# Pairing with a strand and covering a nonpolar patch on a PhzF family protein

A strand edge asks a binder for precise backbone hydrogen bonds, while nonpolar side chains ask to be covered closely without burying an unpaired charge. This site, on a PhzF family phenazine biosynthesis protein from Actinomycetes, poses both problems at once. All structures and binding effects here are computed rather than measured, and they may be mistaken.

Target sequence: MTSLPRHRPFAQVDVFSAEPCRGNPVAVVLDGSDLTDEQMARFARWTNLSETTFVLPPTSPDADYRLRIFTPDRELPFAGHPTLGSARAWLAAGNSPHTPVLVQECAAGLVRIHPSPDDDAALAF

Starting minibinder: GKKKATVRLIFTNEETGRTGILELEIIFDSDDDEEVFERALKIVKPDLEPYEGMKVKVIITIEDDD

The two are predicted to dock like this:
């Protein structure tokens, strides 16, 4: 902790359910800036959800945001469920991607997110 | 040489029929197709575990990144 505590936007998102609180929820910290690795890991252990994610400023000019993904036990380079949940939370917070395709930066690289295919029903995006 | 794995994950909610498509390109410091496939698969393996009411299809394409 290098500064005064502050409140950070947080969402818990049911990614795969049309009904609230029936899905496999992911916890999303929409501003993970200035958190240490230890702080992120401790928070993810405390939530004890399948995954907890932290949205960070991107380092690539091609990305809309950077995402770090934690289970209660470790950090993952990529996971699809938390990617979908974090994208939904990021959009719901009023953010806009640079293009119609949302681009996430994570340890596995850049992930293009297509939550609403032309002819199919969208996931709860 | 390096290889590029393009991984497409297609999630389908079996109750609603809704789909989500994720696509990532991963560059590996390897010219061995079998090694690259296994490493790419390992990255997405947690997503292949069944979620209640969800179907996941994965497509992995490997090509030279020259």
């Amino acid at each position: 902790m290098t500064s005064l505590p502050r409140h950070r936007p947080f969402a818990q998102v049911d990614v795969f359910s049309a009904e609230p609180c029936r899905g496999n929820p992911v916890a999303v910290v929409l501003d993970g800036s200035d958190l240490t690795d230890e702080q992120m890991a401790r928070f993810a252990r405390w939530t004890n959800l399948s995954e907890t994610t932290f949205v960070l400023p991107p380092t690539s000019p091609d990305a809309d945001y950077r995402l770090r993904i934690f289970t209660p036990d470790r950090e993952l380079p990529f996971a699809g469920h938390p990617t979908l949940g974090s994208a939904r939370a990021w959009l719901a917070a009023g953010n806009s991607p640079h293009t119609p395709v949302l681009v996430q930066e994570c340890a596995a690289g850049l992930v293009r997110i297509h939550p609403s295919p032309d002819d199919d029903a969208a996931l709860a995006f | 040489g390096k290889k590029k794995a393009t991984v497409r994950l297609i999630f389908t909610n079996e109750e609603t029929g809704r789909t989500g498509i994720l696509e990532l390109e991963i560059i590996f410091d390897s010219d061995d197709d079998e090694e690259v496939f296994e490493r790419a698969l390992k990255i997405v393996k947690p997503d292949l575990e069944p979620y209640e009411g969800m179907k996941v299809k994965v497509i992995i394409t490997i090509e030279d990144d020259d």

The binder's second strand pairs with target Arg112 and His114 through Glu23 and Ile21. Between them, binder Leu22 reaches target Phe78, Gly80, Thr83, Leu84 and Ile113. The binder's first strand and helix also touch Phe78, and its Phe11, Tyr51 and Met54 gather around target Phe16. Each design is built on the incumbent, the best so far, and compared with it.

## The helix and strand around target Phe78

R18L/D47E renders the binder less potent in the prediction. Binder Asp47 hydrogen-bonds to the backbone of target Gly80 and His81, where a helix begins, a natural place for a carboxylate. The longer Glu47 keeps only the Gly80 bond, and binder Ile43 leaves target Phe78. Leu18 packs on target Ala124, and either mutation could be responsible.

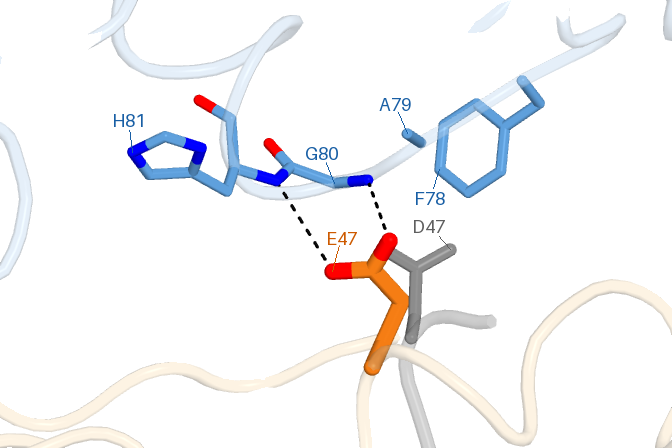
D47E beside target Phe78, Ala79, Gly80 and His81, with the old side chain gray, the new one orange and target residues blue. Here and below, any dashes link polar atoms that lie close in one sampled model; only those that persist from model to model count as bonds in the text.

For L22F/E23T, the computed verdict is much weaker binding. No reliable pose emerges. A rigid ring may crowd the space that binder Leu22 fills, though Thr23 also alters a strand-pairing position.

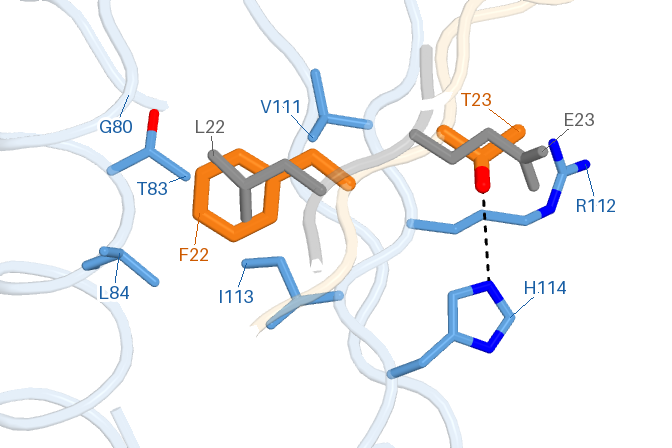
L22F/E23T with target Thr83, Leu84, Arg112 and Ile113.

Incorporating L24Y/V44G is expected to reduce affinity sharply. Binder Leu24 and Val44 both lie against target Phe78, and the variant cannot be placed with confidence. Tyrosine adds bulk and a hydroxyl, while glycine removes a side chain and may loosen the helix.

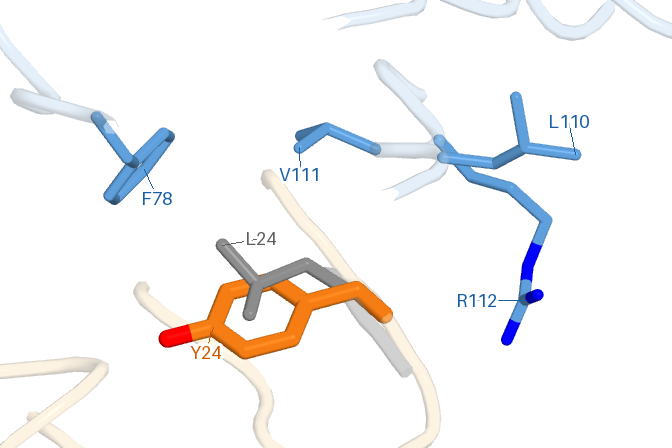
L24Y near target Phe78 and Val111.

The L22I/V44S variant's modelled engagement remains about steady. Binder Ile22 reaches the same target residues as leucine. Ser44 lets go of target Phe78, and binder Glu25 gains a salt bridge to target Arg112. The Val44 contact therefore seems dispensable here.

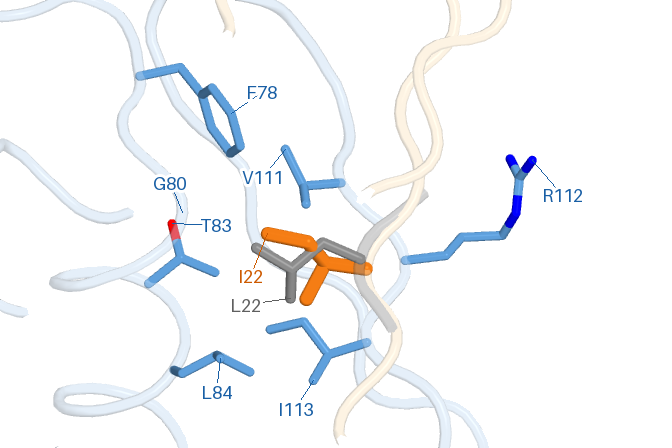
L22I among target Phe78, Thr83, Leu84 and Ile113.

## Along the paired strand

The predicted effect of T16D/R18G/G20D is roughly neutral. Binder Asp20 packs on target Leu84 and forms a salt bridge with target Arg88, where glycine offered nothing. Gly18 gives up only a glancing contact, and Asp16 stays clear. The cost of stripping water from the new carboxylate may offset its pairing.

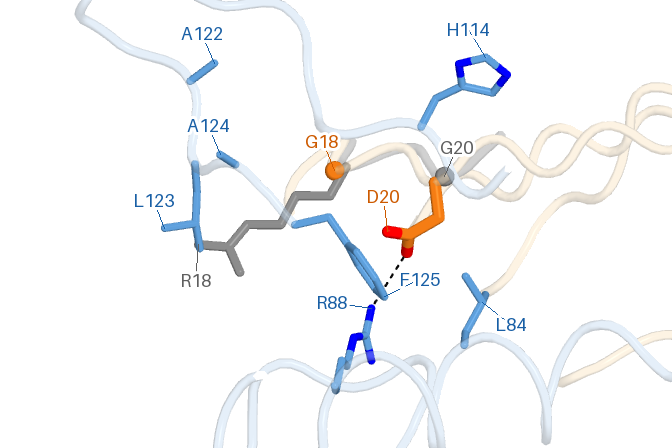
G20D and R18G with target Leu84, Arg88, Leu123 and Ala124.

F11A/I21V/E23N/E25R renders the binder far less potent in the model. With no trustworthy pose, the reasons are conjecture. Binder Ala11 lacks the ring that covers target Phe16, Gly80 and Leu84, and the other mutations all fall on the pairing strand, making it more positive near target Arg112.

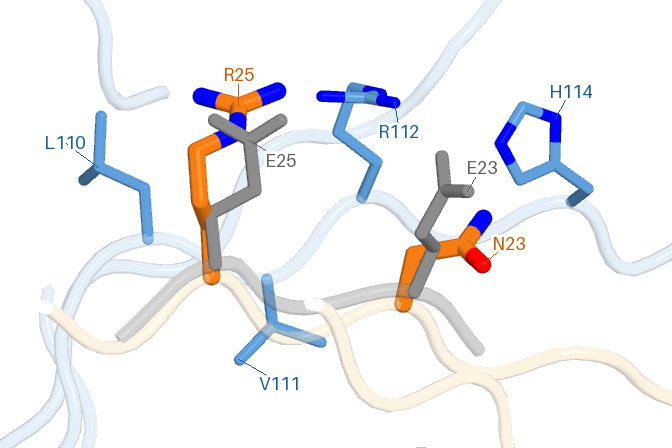
E25R and E23N, laid onto the incumbent's pose, with target Leu110, Arg112 and His114.

## The nonpolar face and its edges

For L9Y/F11L, the prediction is weakened binding. Binder Tyr9 still touches target Phe78, but Val44 no longer does, and Leu11 keeps target Phe16 and Leu84 while losing Gly80. Leucine may fill this space less well than a ring, or Tyr9 may crowd its neighbours.

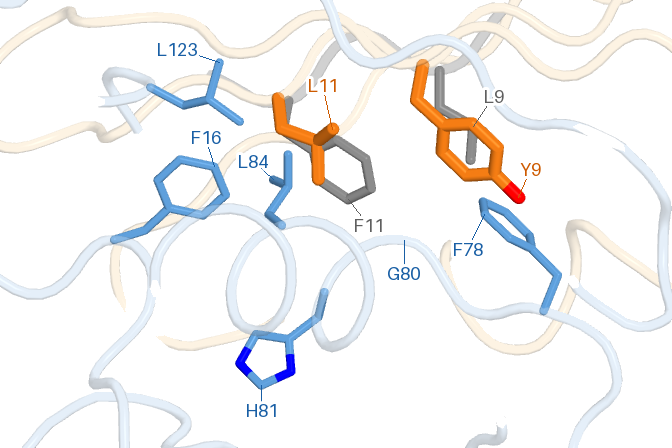
F11L and L9Y with target Phe16, Phe78, Gly80 and Leu84.

Incorporating L22F/Y51K is predicted to reduce affinity. Binder Phe22 trades target Phe78 for Val111, and Lys51 keeps target Phe16 but loses His81. The ring can be accommodated, then, although both designs carrying it fall behind. The binder's Glu25 bridge to target Arg112 reappears without rescuing the design.

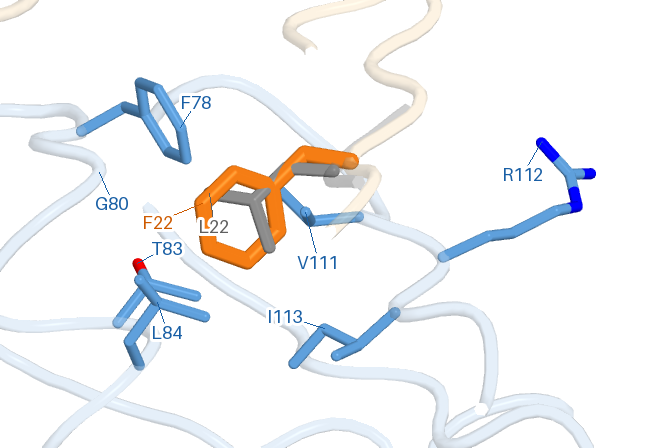
L22F among target Phe78, Thr83, Leu84, Val111 and Ile113.

The T16E/E23K/V44I variant's engagement likely fades, by the model's estimate. The pose shifts, and binder Lys23 rests on target His114 in place of the backbone bond to Arg112. Charge repulsion from that arginine is a plausible cause. Binder Ile44 retains target Phe78, and Glu16 makes no lasting contact.

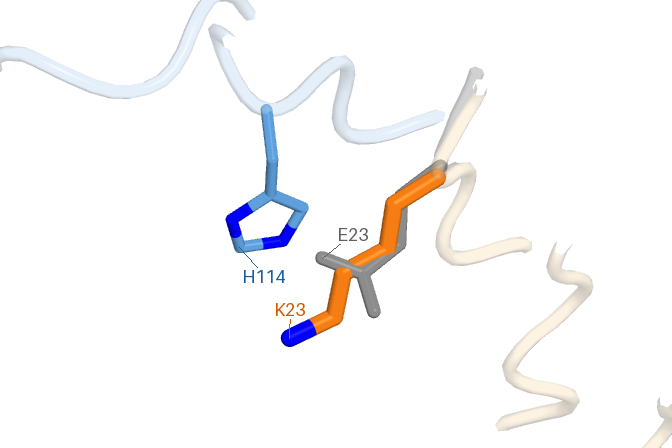
E23K near target His114, with the incumbent laid onto the new pose.

The computed effect of L9I/F11Y/N13V/E23D is about neutral. Binder Ile9 and Tyr11 preserve their predecessors' contacts, and Val13 stays off the target. Asp23 keeps the backbone bond to target Arg112 and adds a hydrogen bond to His114, without a net gain in this combination.

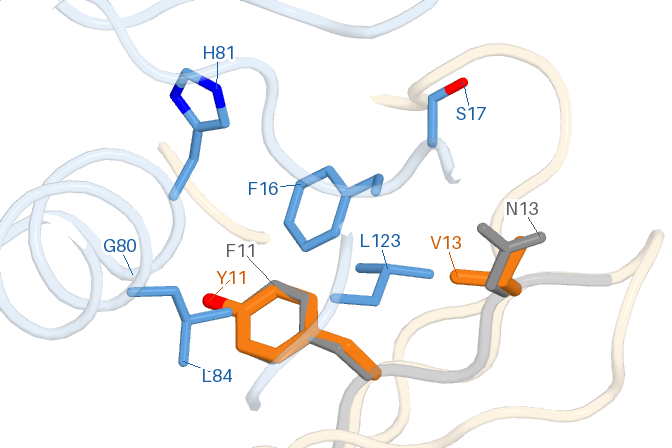
F11Y and N13V with target Phe16, Gly80 and Leu84.

I21H/L22M/D47A renders the binder less potent, according to the prediction. Binder His21 preserves the strand pairing, and Met22 keeps leucine's contacts while adding target Val111. Ala47, however, cannot hydrogen-bond to the target backbone at Gly80 and His81, and binder Ile43 leaves target Phe78. The missing carboxylate is a likely, though unisolated, cause.

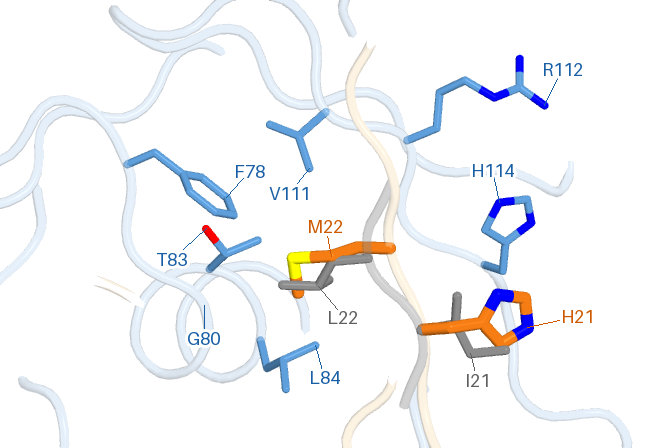
L22M and I21H with target Phe78, Leu84, Val111 and His114.

## The two ends of the paired strand

For F11Y/G20F/V36A, the prediction is improved binding. Binder Phe20 packs on target Ala124 and Phe125, where glycine made no steady contact. At the strand's other end, binder Leu24 gains target Ala108 and Gly109, and Glu25 pairs with the backbone of target Leu110. Tyr11 loses target Phe16, Asp47 loses its bond to target His81, and Ala36 is off the interface. Since Tyr11 also appears in a neutral design, Phe20 is the likelier contributor. This design becomes the incumbent.

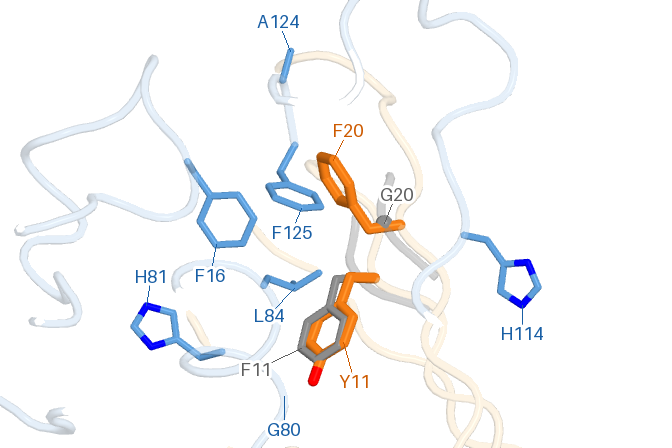
F11Y and G20F with target Phe16, Leu84, Ala124 and Phe125.

Incorporating L22D/E23K/E25R is expected to reduce affinity severely. The model finds no convincing pose. Binder Asp22 would put a charge against target Leu84 and Ile113, while Lys23 and Arg25 would flank target Arg112 with like charges.

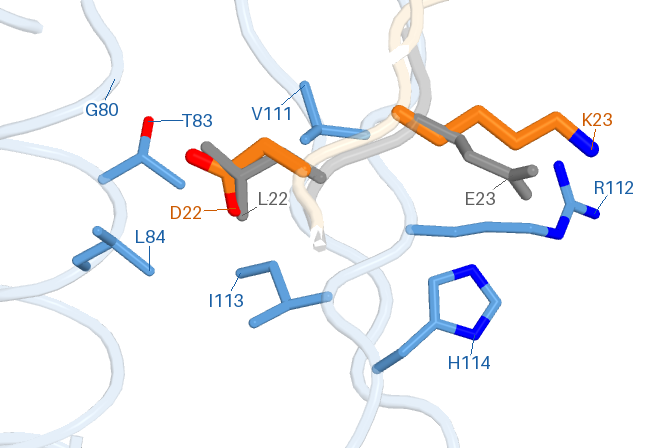
L22D and E23K, laid onto the incumbent's pose, with target Leu84, Arg112, Ile113 and His114.

The E23D/E25S variant's modelled engagement intensifies. Both binder positions keep their backbone bonds, to target Arg112 and Leu110 respectively. Asp23 again hydrogen-bonds to target His114, and binder Phe20 now reaches target Leu84. That Asp23 bond brought no net gain earlier, so Ser25 or the new background may matter too. Both mutations are carried forward.

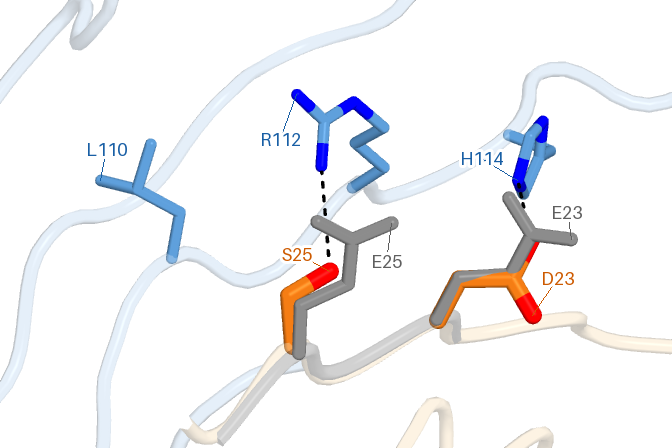
E23D and E25S along target Leu110, Arg112 and His114.

## The rim and the binder helix

The predicted effect of E15G/R18Y/L22I/I43L is strongly detrimental. Binder Tyr18 forfeits arginine's salt bridge to target Asp119, Leu43 moves from target Phe78 to Pro77, and Ile22 gains Phe78 but loses Ile113. Binder Leu24 also loses target Gly109, and Ser25 unpairs from target Leu110. Gly15 removes a nearby like charge, to no evident benefit. Ile22 was tolerated earlier, so the damage may be shared.

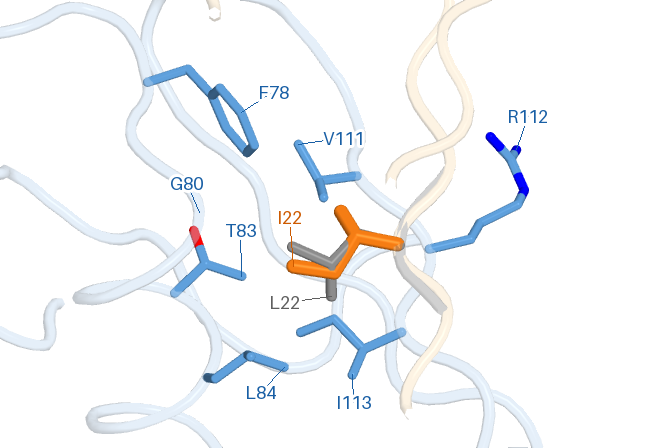
L22I among target Phe78, Gly80, Thr83, Leu84 and Ile113.

D32S/E35D/D47E/M54I renders the binder more potent in the prediction. Binder Glu47 keeps the bond to target Gly80 and adds packing on Phe78, while Ile54 holds target Phe16. Ser32 and Asp35 do not touch the target. Elsewhere, binder Asn13 hydrogen-bonds to the Phe16 backbone, Phe20 packs on that residue, and Arg18 pairs with target Asp120, although binder Tyr51 and Glu52 lose target Asn24 and Arg22. D47E also figures in the first, weaker design, so its value may depend on context. This design takes over as the incumbent.

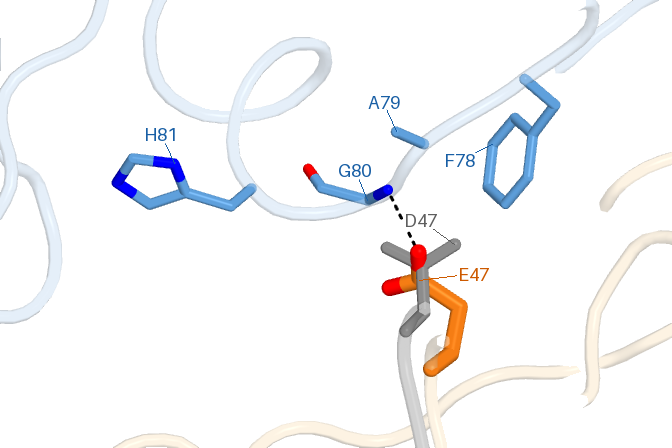
D47E beside target Phe78, Ala79, Gly80 and His81.

## The whole interface

The best design overall is this last one, combining F11Y/G20F/V36A, E23D/E25S and D32S/E35D/D47E/M54I. It has a confidently modelled interface and is predicted to bind far better than the starting minibinder.

Final sequence: GKKKATVRLIYTNEETGRTFILDLSIIFDSDSDEDAFERALKIVKPELEPYEGIKVKVIITIEDDD

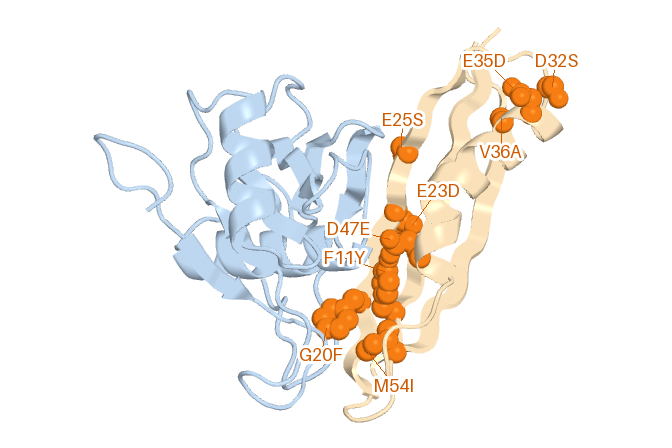
The final complex, with the target pale blue, the binder pale orange and side chains that differ from the start as orange spheres.

The predictions favor a binder strand paired through positions 21, 23 and 25 with target His114, Arg112 and Leu110. Aspartate at 23 and serine at 25 suit it. Every design with a positive charge at either position fares worse, though always alongside other mutations.

On the nonpolar face, they favor leucine at binder 22 and 24 and aliphatic support from 9, around target Phe78, Leu84 and Val111. Aromatic rings at binder 11, 20 and 51 cover target Phe16, Leu84 and His81. A carboxylate at binder 47 meets the target backbone at Gly80, and Arg18 reaches the target's acidic loop at Asp119 and Asp120. The predictions argue against a ring or a charge at binder 22, a smaller side chain at 11, and removal of the acid at 47.